User: The target is an archaeal Imm-5-like domain-containing protein, possibly just one domain of it: MYPIEQILNEQDQKTKVTWALDCAEHILSYYESSFPDDKRLRDSIETGRAWVRDEVTVTDARKAAVAAHNAARDAVDTEFARTGFTPLTEGEGAEAAACAAARSVGQAVAAAHAAGHAPHAATYALKAVSFTATPDEYDQIISKEREWQYQRLLELSQKK

The starting design is a 63-residue minibinder: MRRRPGEAPTEEEREEARRYLAHLERLARDLLNVPYEDEDFREFKEEALRYLERRARRLRALL

Modelled complex:
Amino acid sequence: MYPIEQILNEQDQKTKVTWALDCAEHILSYYESSFPDDKRLRDSIETGRAWVRDEVTVTDARKAAVAAHNAARDAVDTEFARTGFTPLTEGEGAEAAACAAARSVGQAVAAAHAAGHAPHAATYALKAVSFTATPDEYDQIISKEREWQYQRLLELSQKK
Amino acid sequence: MRRRPGEAPTEEEREEARRYLAHLERLARDLLNVPYEDEDFREFKEEALRYLERRARRLRALL
């Protein structure tokens, strides 16, 4: 259904980084919905894209990956307080989803110095969408996100 | 704001709790089945499993 690893392994490093950044940006709202004033992840994505354009160094990309990791740590440290919250209501999993989204960005930008991070960014993106899914939504949400990742990779692989 | 403190859960609430517990167990299983392991993912896995256990504990209290 989706030979992502086979196709990805054939791509050059800039295409792998572009794809990983696209995967991370696609689910960035899972972080920004919880932290709307925190632009570190959006800035980190832009740094990764600037690296692809030869506008910044790999050292800049590594610093951006560290910034994304710090955002992931902050998401873990922030309790999503829900006084009166029932276990059956909306919003469960938001902190885990935000952490996964931040780590997706970090891995995407880290792919600039080590391309093996690119598939990890896609895996974290799947985890981000999974933590806020309800039992009824889970299979559909994961399948839809993976299909999007596959189609995006096909587009990038064919734009030569 | 607090949900009905001190009230016993209804059977409907217990049924929903059982359904969500199975879902949390699935999330944990899928996390453990990721086929690679590096320090970054190991750290995330530990954090996420702690989160899932906290949620599961709250749901078990309804049973």

How does it sit on the target?

Model: It uses two helices and their connecting loop. Helix 1 lies against target Pro135 and Tyr138, and the loop meets target His120 and Thr123. On helix 2, binder Phe44 nestles among target residues including Tyr124 and Phe131, while binder Asp40, Glu43 and Glu47 pair with target Arg103. Throughout, residues numbered up to 63 are the binder's, and higher numbers are the target's.

These structures and outcomes are computed predictions, and real binding may differ. Each design is compared with the template, the best design so far.

User: What happens with p.Asp38Ser and p.Asp40Ile?

Model: The design ranks far worse. In the template, loop residue Asp38 hydrogen-bonds to target His120, and Asp40 engages Arg103, Gln107 and Tyr124. The variant cannot be placed reliably, but removing both carboxylates plausibly leaves this polar patch without suitable partners.

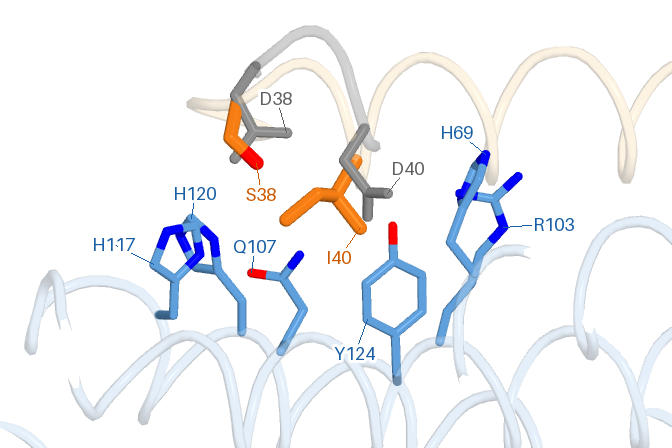
Substitutions p.Asp38Ser and p.Asp40Ile are overlaid on the template pose, with old side chains gray, new ones orange and target residues, including Arg103, His120 and Tyr124, blue. Throughout, dashed lines are the polar contacts of just the one model drawn; some don't hold up in repeat predictions, and the text doesn't count them.

User: And p.Glu43Ser with p.Arg55Trp, on helix 2?

Model: Predicted affinity is much lower. Binder Glu43 and Arg55 form salt bridges with target Arg103 and Glu92, respectively. Neutral replacements cannot do that, which may be why no dependable pose emerges.

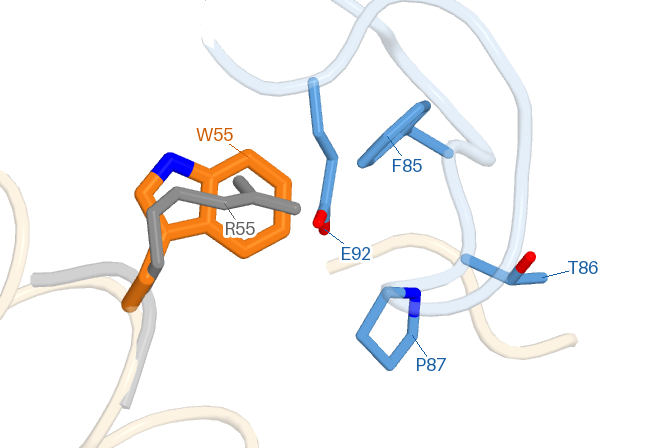
The template pose carries p.Arg55Trp near target Pro87 and Glu92.

User: How about p.Arg26Ala and p.Leu52Tyr?

Model: This pair ranks far lower. Arg26 on helix 1 rests on target Tyr138 and pairs with Asp139, while Leu52 on helix 2 touches Phe131. The new placement is uncertain, but alanine gives up the charge and tyrosine may be too bulky.

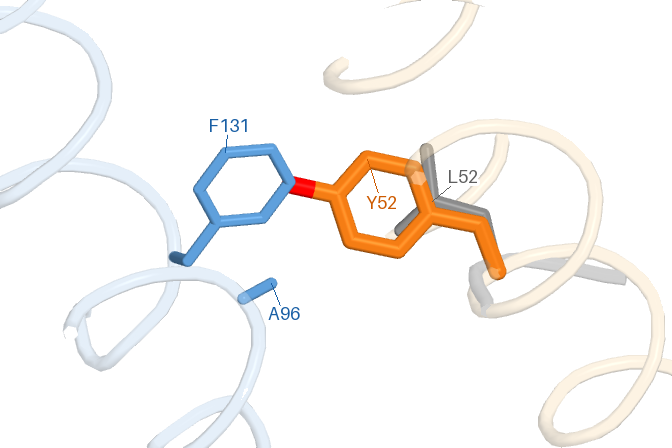
Here p.Leu52Tyr is overlaid on the template pose beside target Ala96 and Phe131.

User: What comes of p.His23Phe with p.Asp40Ser?

Model: The result ranks much worse. On helix 1, Phe23 covers much the same surface as histidine but cannot hydrogen-bond to the backbone of target Ala133. Ser40 still bonds to Tyr124 yet loses Arg103 and Gln107. Packing alone apparently does not replace these polar links.

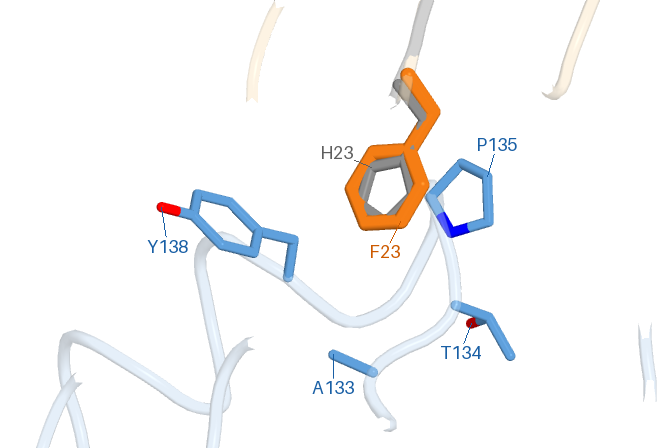
The substitution p.His23Phe appears with target Ala133, Thr134, Pro135 and Tyr138.

User: What do p.Asp30Met and p.Leu62Trp do?

Model: Together they are computed to be strongly unfavorable. Asp30 on helix 1 hydrogen-bonds to target Tyr138, whereas Leu62, near the end of helix 2, has no consistent contact. Methionine is a poor hydrogen-bond partner, a possible cause, though there is no trustworthy pose to check.

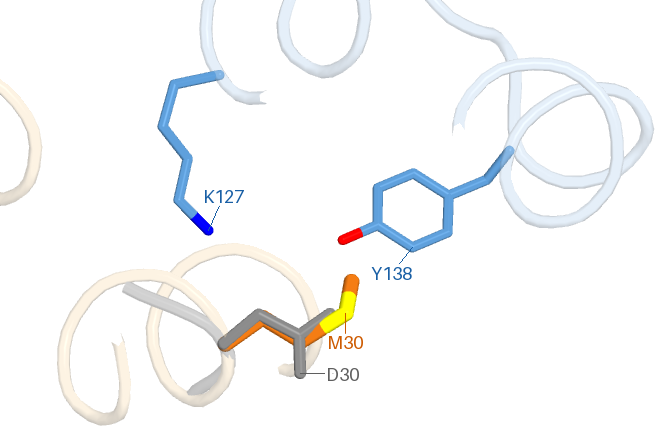
Target Lys127 and Tyr138 accompany p.Asp30Met on the template pose.

User: How do p.Phe41Val and p.Glu47Trp fare on helix 2?

Model: The design ranks lower. Phe41 lies against target Tyr124, which the smaller valine hardly reaches. Trp47 keeps the contact with Val76 and adds Ala96 and Cys99, but forfeits the salt bridge to Arg103. Asp40 also loses a hydrogen bond to Tyr124, and the losses seem to outweigh the gains.

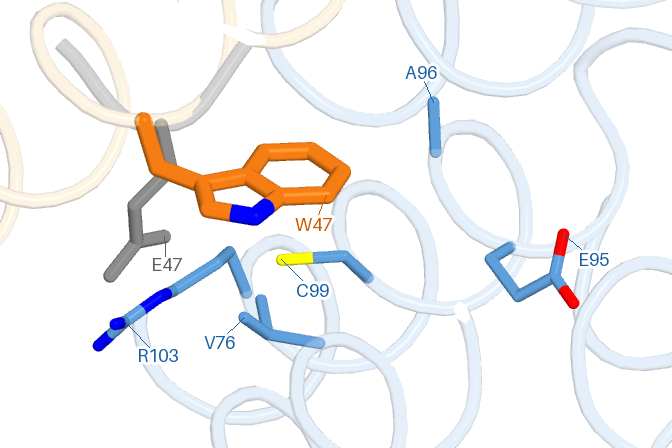
This view shows p.Glu47Trp with target Val76, Ala96, Cys99 and Arg103.

User: What about p.Arg2Lys and p.Leu52Val?

Model: Predicted affinity is far lower. Arg2, in the N-terminal loop, has no stable partner, while Leu52 touches target Phe131. Valine is shorter and less suited to a helix, but with the placement unresolved, the contacts do not explain so large a drop.

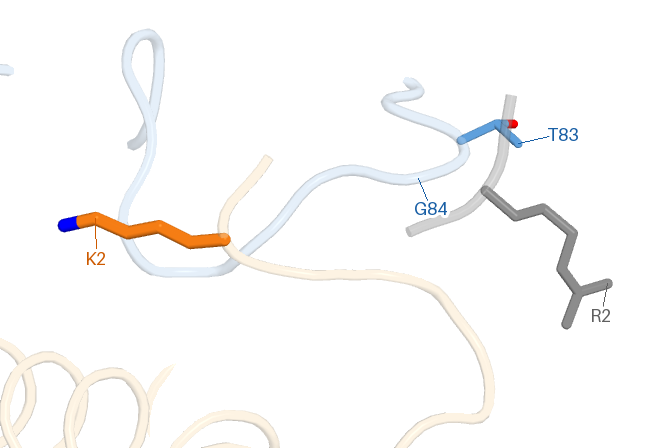
On the template pose, p.Arg2Lys is drawn near target Thr83 and Gly84.

User: And p.Arg19Leu with p.Phe41Ile?

Model: This combination ranks far worse. Arg19 on helix 1 leans on target Pro135 and pairs with Asp136, and Phe41 meets Tyr124. The model cannot settle on a pose, perhaps because one helix loses a charge pair and the other an aromatic contact.

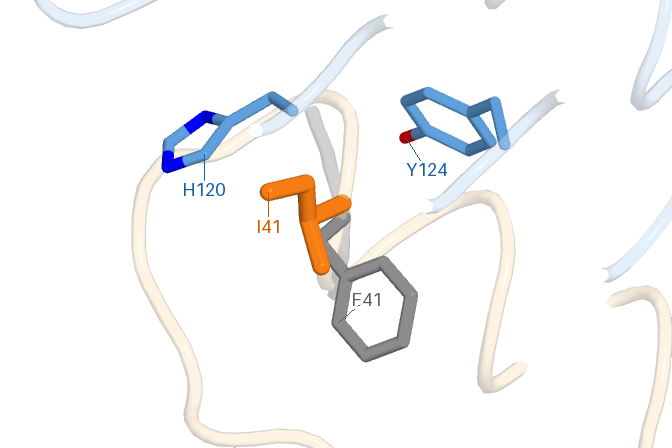
The overlay shows p.Phe41Ile beside target His120 and Tyr124.

User: What is the effect of p.Leu27Glu and p.Val34Glu?

Model: It is computed to be very unfavorable. Leu27 on helix 1 sits against target Ser130 and Tyr138, and Val34 in the connecting loop against Thr123. Burying charges at these nonpolar positions would probably be costly, although the variant's placement is unreliable.

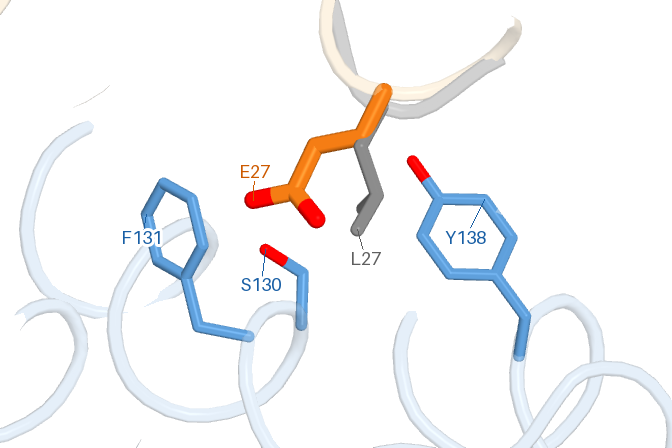
Target Ser130, Phe131 and Tyr138 are drawn with p.Leu27Glu on the template pose.

User: How about p.Tyr20Trp and p.Leu27Met?

Model: The design ranks better and becomes the template. On helix 1, Tyr20 touches only target Pro135, whereas the larger tryptophan also reaches Thr89 and Thr134. Flexible Met27 keeps Tyr138 and trades Ser130 for Phe131. Binder Leu59 and Leu62 also meet Leu88. Broader nonpolar packing is a likely reason, though neither substitution can be credited alone.

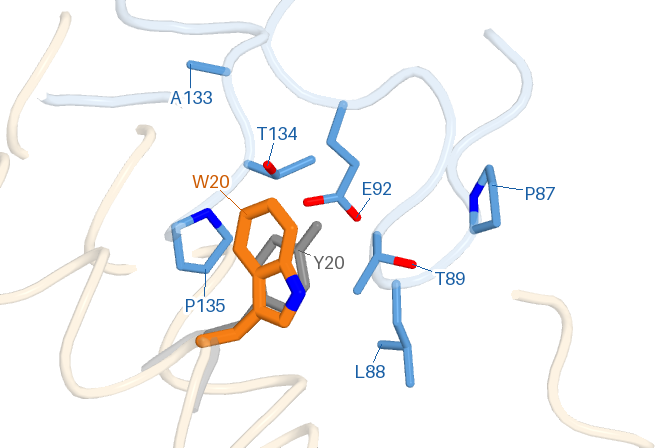
Here p.Tyr20Trp is shown with target Thr89, Thr134 and Pro135.

User: On that template, what do p.His23Tyr and p.Tyr51Thr give?

Model: They give a much lower predicted affinity. His23 hydrogen-bonds to the backbone of target Ala133. Tyr51 on helix 2 does likewise with Gly93 while covering Ala96 and Phe131. No credible pose results, possibly because tyrosine is too long for the first site and threonine too short for the second.

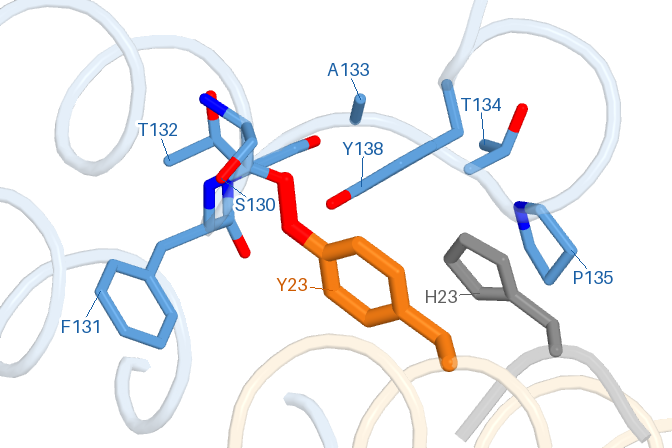
The substitution p.His23Tyr is drawn with target Ala133, Pro135 and Tyr138.

User: And p.Tyr36Gly with p.Glu37Asp, in the connecting loop?

Model: That design ranks worse. Tyr36 lies on target His120 and Thr123 and hydrogen-bonds to Thr123 and the Pro119 backbone. Glycine keeps none of this, and Asp38 loses its bond to His120. Position 37 has no lasting contact either way, so the missing ring is the likelier cause.

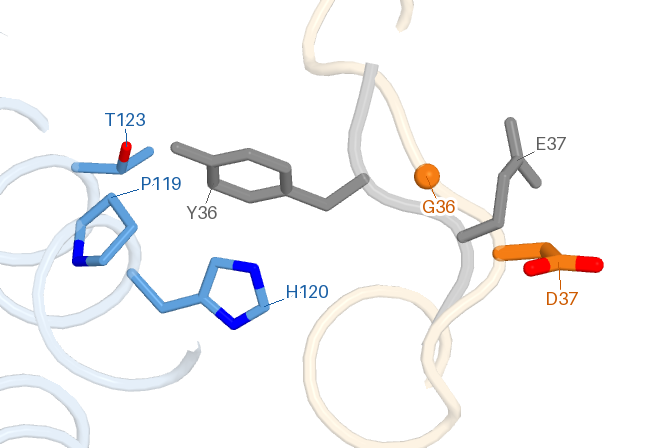
Both p.Tyr36Gly and p.Glu37Asp appear with target Pro119, His120 and Thr123.

User: What follows from p.Phe44Gly and p.Arg55Ser?

Model: The pair ranks far lower. Phe44 fills a pocket lined by target Cys99, Ala100, Arg103, Tyr124, Lys127 and Phe131, which glycine only grazes. Ser55 loses the salt bridge to Glu92. The binder shifts and Tyr36 leaves Thr123, suggesting that an anchor has gone.

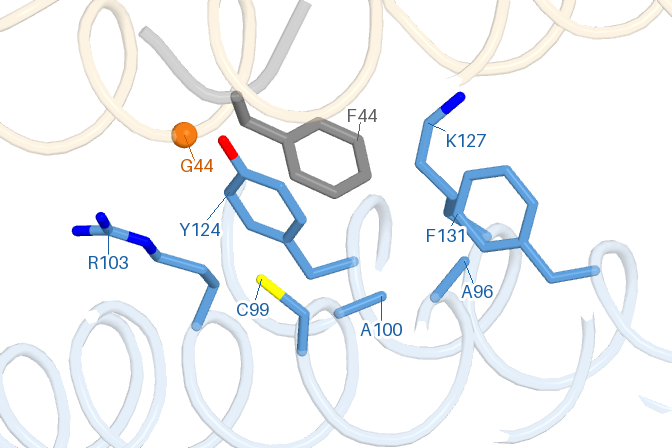
Target Cys99, Ala100, Arg103, Tyr124 and Phe131 are shown around p.Phe44Gly.

User: What about p.Phe44Tyr with p.Tyr51Asn?

Model: The ranking is essentially unchanged, so the template stays. Tyr44 keeps the pocket contacts except Phe131, which binder Leu52 now touches. Asn51 bonds to the backbone of target Glu92 instead of Gly93. Arg54 gains a salt bridge to Glu95 as Arg55 loses its own to Glu92, so the exchanges may cancel.

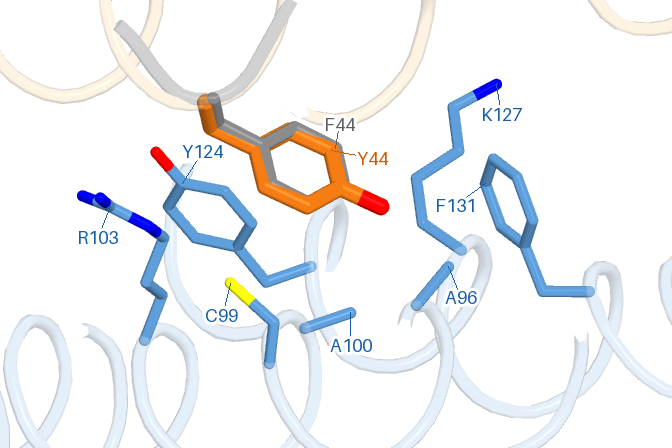
This view shows p.Phe44Tyr with target Arg103, Tyr124, Lys127 and Phe131.

User: How do p.Phe41Trp and p.Glu47Asp fare?

Model: Predicted affinity is higher, and both substitutions join the template. Where Phe41 touches only target Tyr124, Trp41 also reaches Thr123 and Lys127 and adds a backbone hydrogen bond to Tyr124. Asp47 gives up the Arg103 salt bridge and rests on Val76, while Arg50 picks up Phe80. The wider ring plausibly helps, but its effect is not isolated.

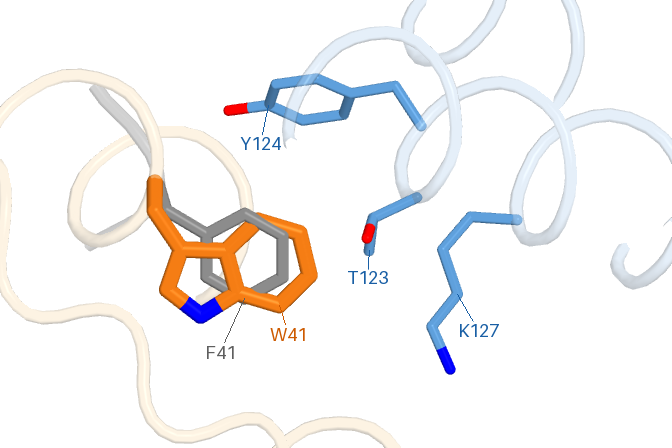
The substitution p.Phe41Trp appears beside target Thr123, Tyr124 and Lys127.

User: And p.Arg2Ile with p.Leu31Gln?

Model: These are computed to be unfavorable together. Arg2 touches target Pro87 in this template, and isoleucine does not. On helix 1, Gln31 keeps leucine's contact with Lys127 and adds hydrogen bonds to it and Tyr138. However, Tyr36 loses its bond to Thr123, and Trp41 loses Thr123 and its bond to Tyr124. The new bonds apparently do not compensate.

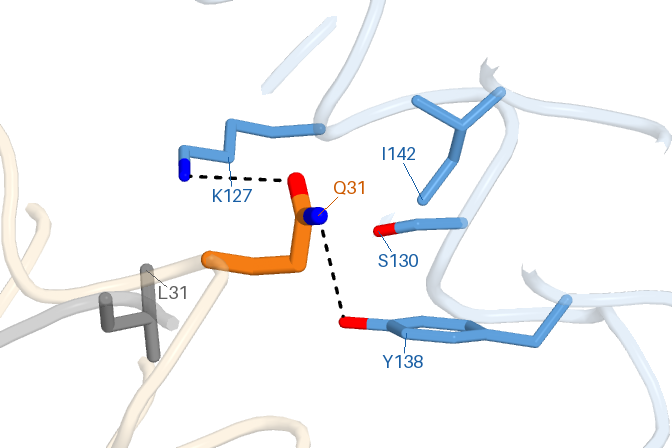
Here p.Leu31Gln is drawn with target Lys127, Ser130 and Tyr138.

User: What happens with p.Val34Tyr and p.Tyr51Trp?

Model: The design ranks lower. Val34 only brushes target Thr123, whereas Tyr34 presses against it and forms a hydrogen bond. Yet Tyr36 loses Thr123 and Asp38 its bond to His120, as if the tyrosines compete for space. Trp51 still covers Ala96 and Phe131 but lacks the bond to the Gly93 backbone.

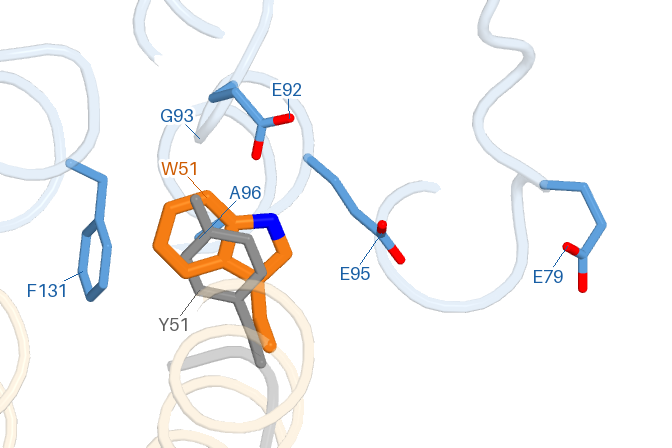
Target Glu92, Gly93, Ala96 and Phe131 accompany p.Tyr51Trp.

User: How about p.Arg2Leu and p.Ala48Phe?

Model: Predicted affinity is much lower. Leu2 loses the contact with target Pro87. On helix 2, Ala48 fits against Phe131, while phenylalanine meets Ala96 instead. Asp40 loses its bonds to Arg103, and Tyr36 its bond to Thr123, so the bulky ring may wedge the helix away.

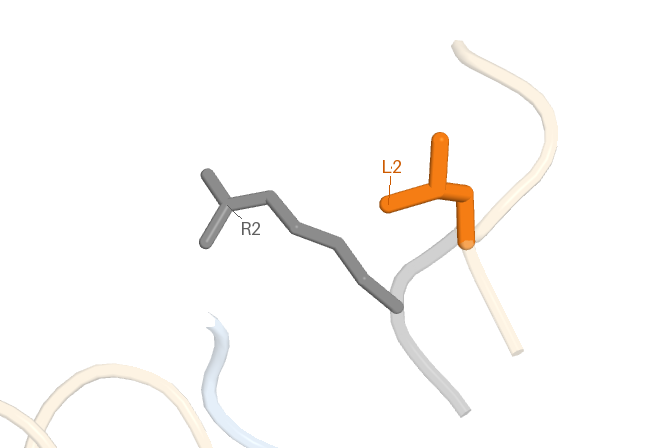
The substitution p.Arg2Leu is shown with the old binder laid onto the new pose and no target residue near enough to draw.

User: Which design is best overall?

Model: It carries p.Tyr20Trp, p.Leu27Met, p.Phe41Trp and p.Glu47Asp, ranks far better than the start, and has a confidently predicted interface: MRRRPGEAPTEEEREEARRWLAHLERMARDLLNVPYEDEDWREFKEDALRYLERRARRLRALL

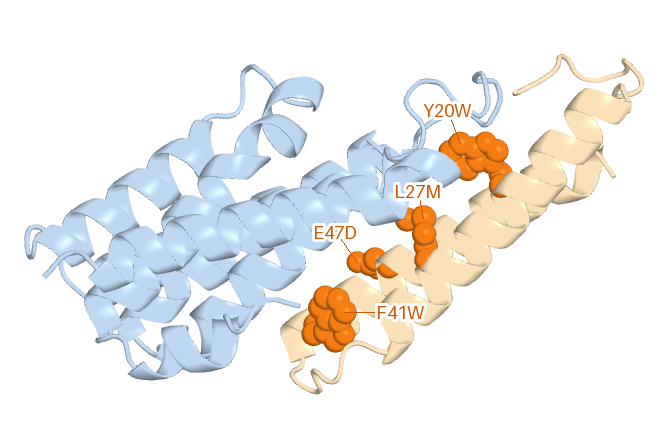
The whole complex shows the target in pale blue and the binder in pale orange, with side chains that differ from the start as orange spheres.

User: What does this target want from a binder?

Model: The predictions favor an aromatic core with polar partners around it, although paired substitutions make each position's role an inference. The core takes phenylalanine or perhaps tyrosine at binder position 44, tryptophans at 20 and 41, and nonpolar side chains at 27 and 31. Tyr36 and Tyr51 combine packing with hydrogen bonds, and His23 lies against target Pro135 and Tyr138.

Around the core, they favor acids at 40 and 43 facing target Arg103, aspartates at 30 and 38 for Tyr138 and His120, and arginines at 19, 26 and 55 facing Asp136, Asp139 and Glu92. The salt bridge from position 47 appears dispensable.

They disfavor removing those other charges, stripping the rings from 36, 41 or 44, placing acids at 27 and 34, and adding bulk at 48. Designs that replace His23 or Leu52 also rank far lower, and extra contacts seem to help little when they displace existing ones.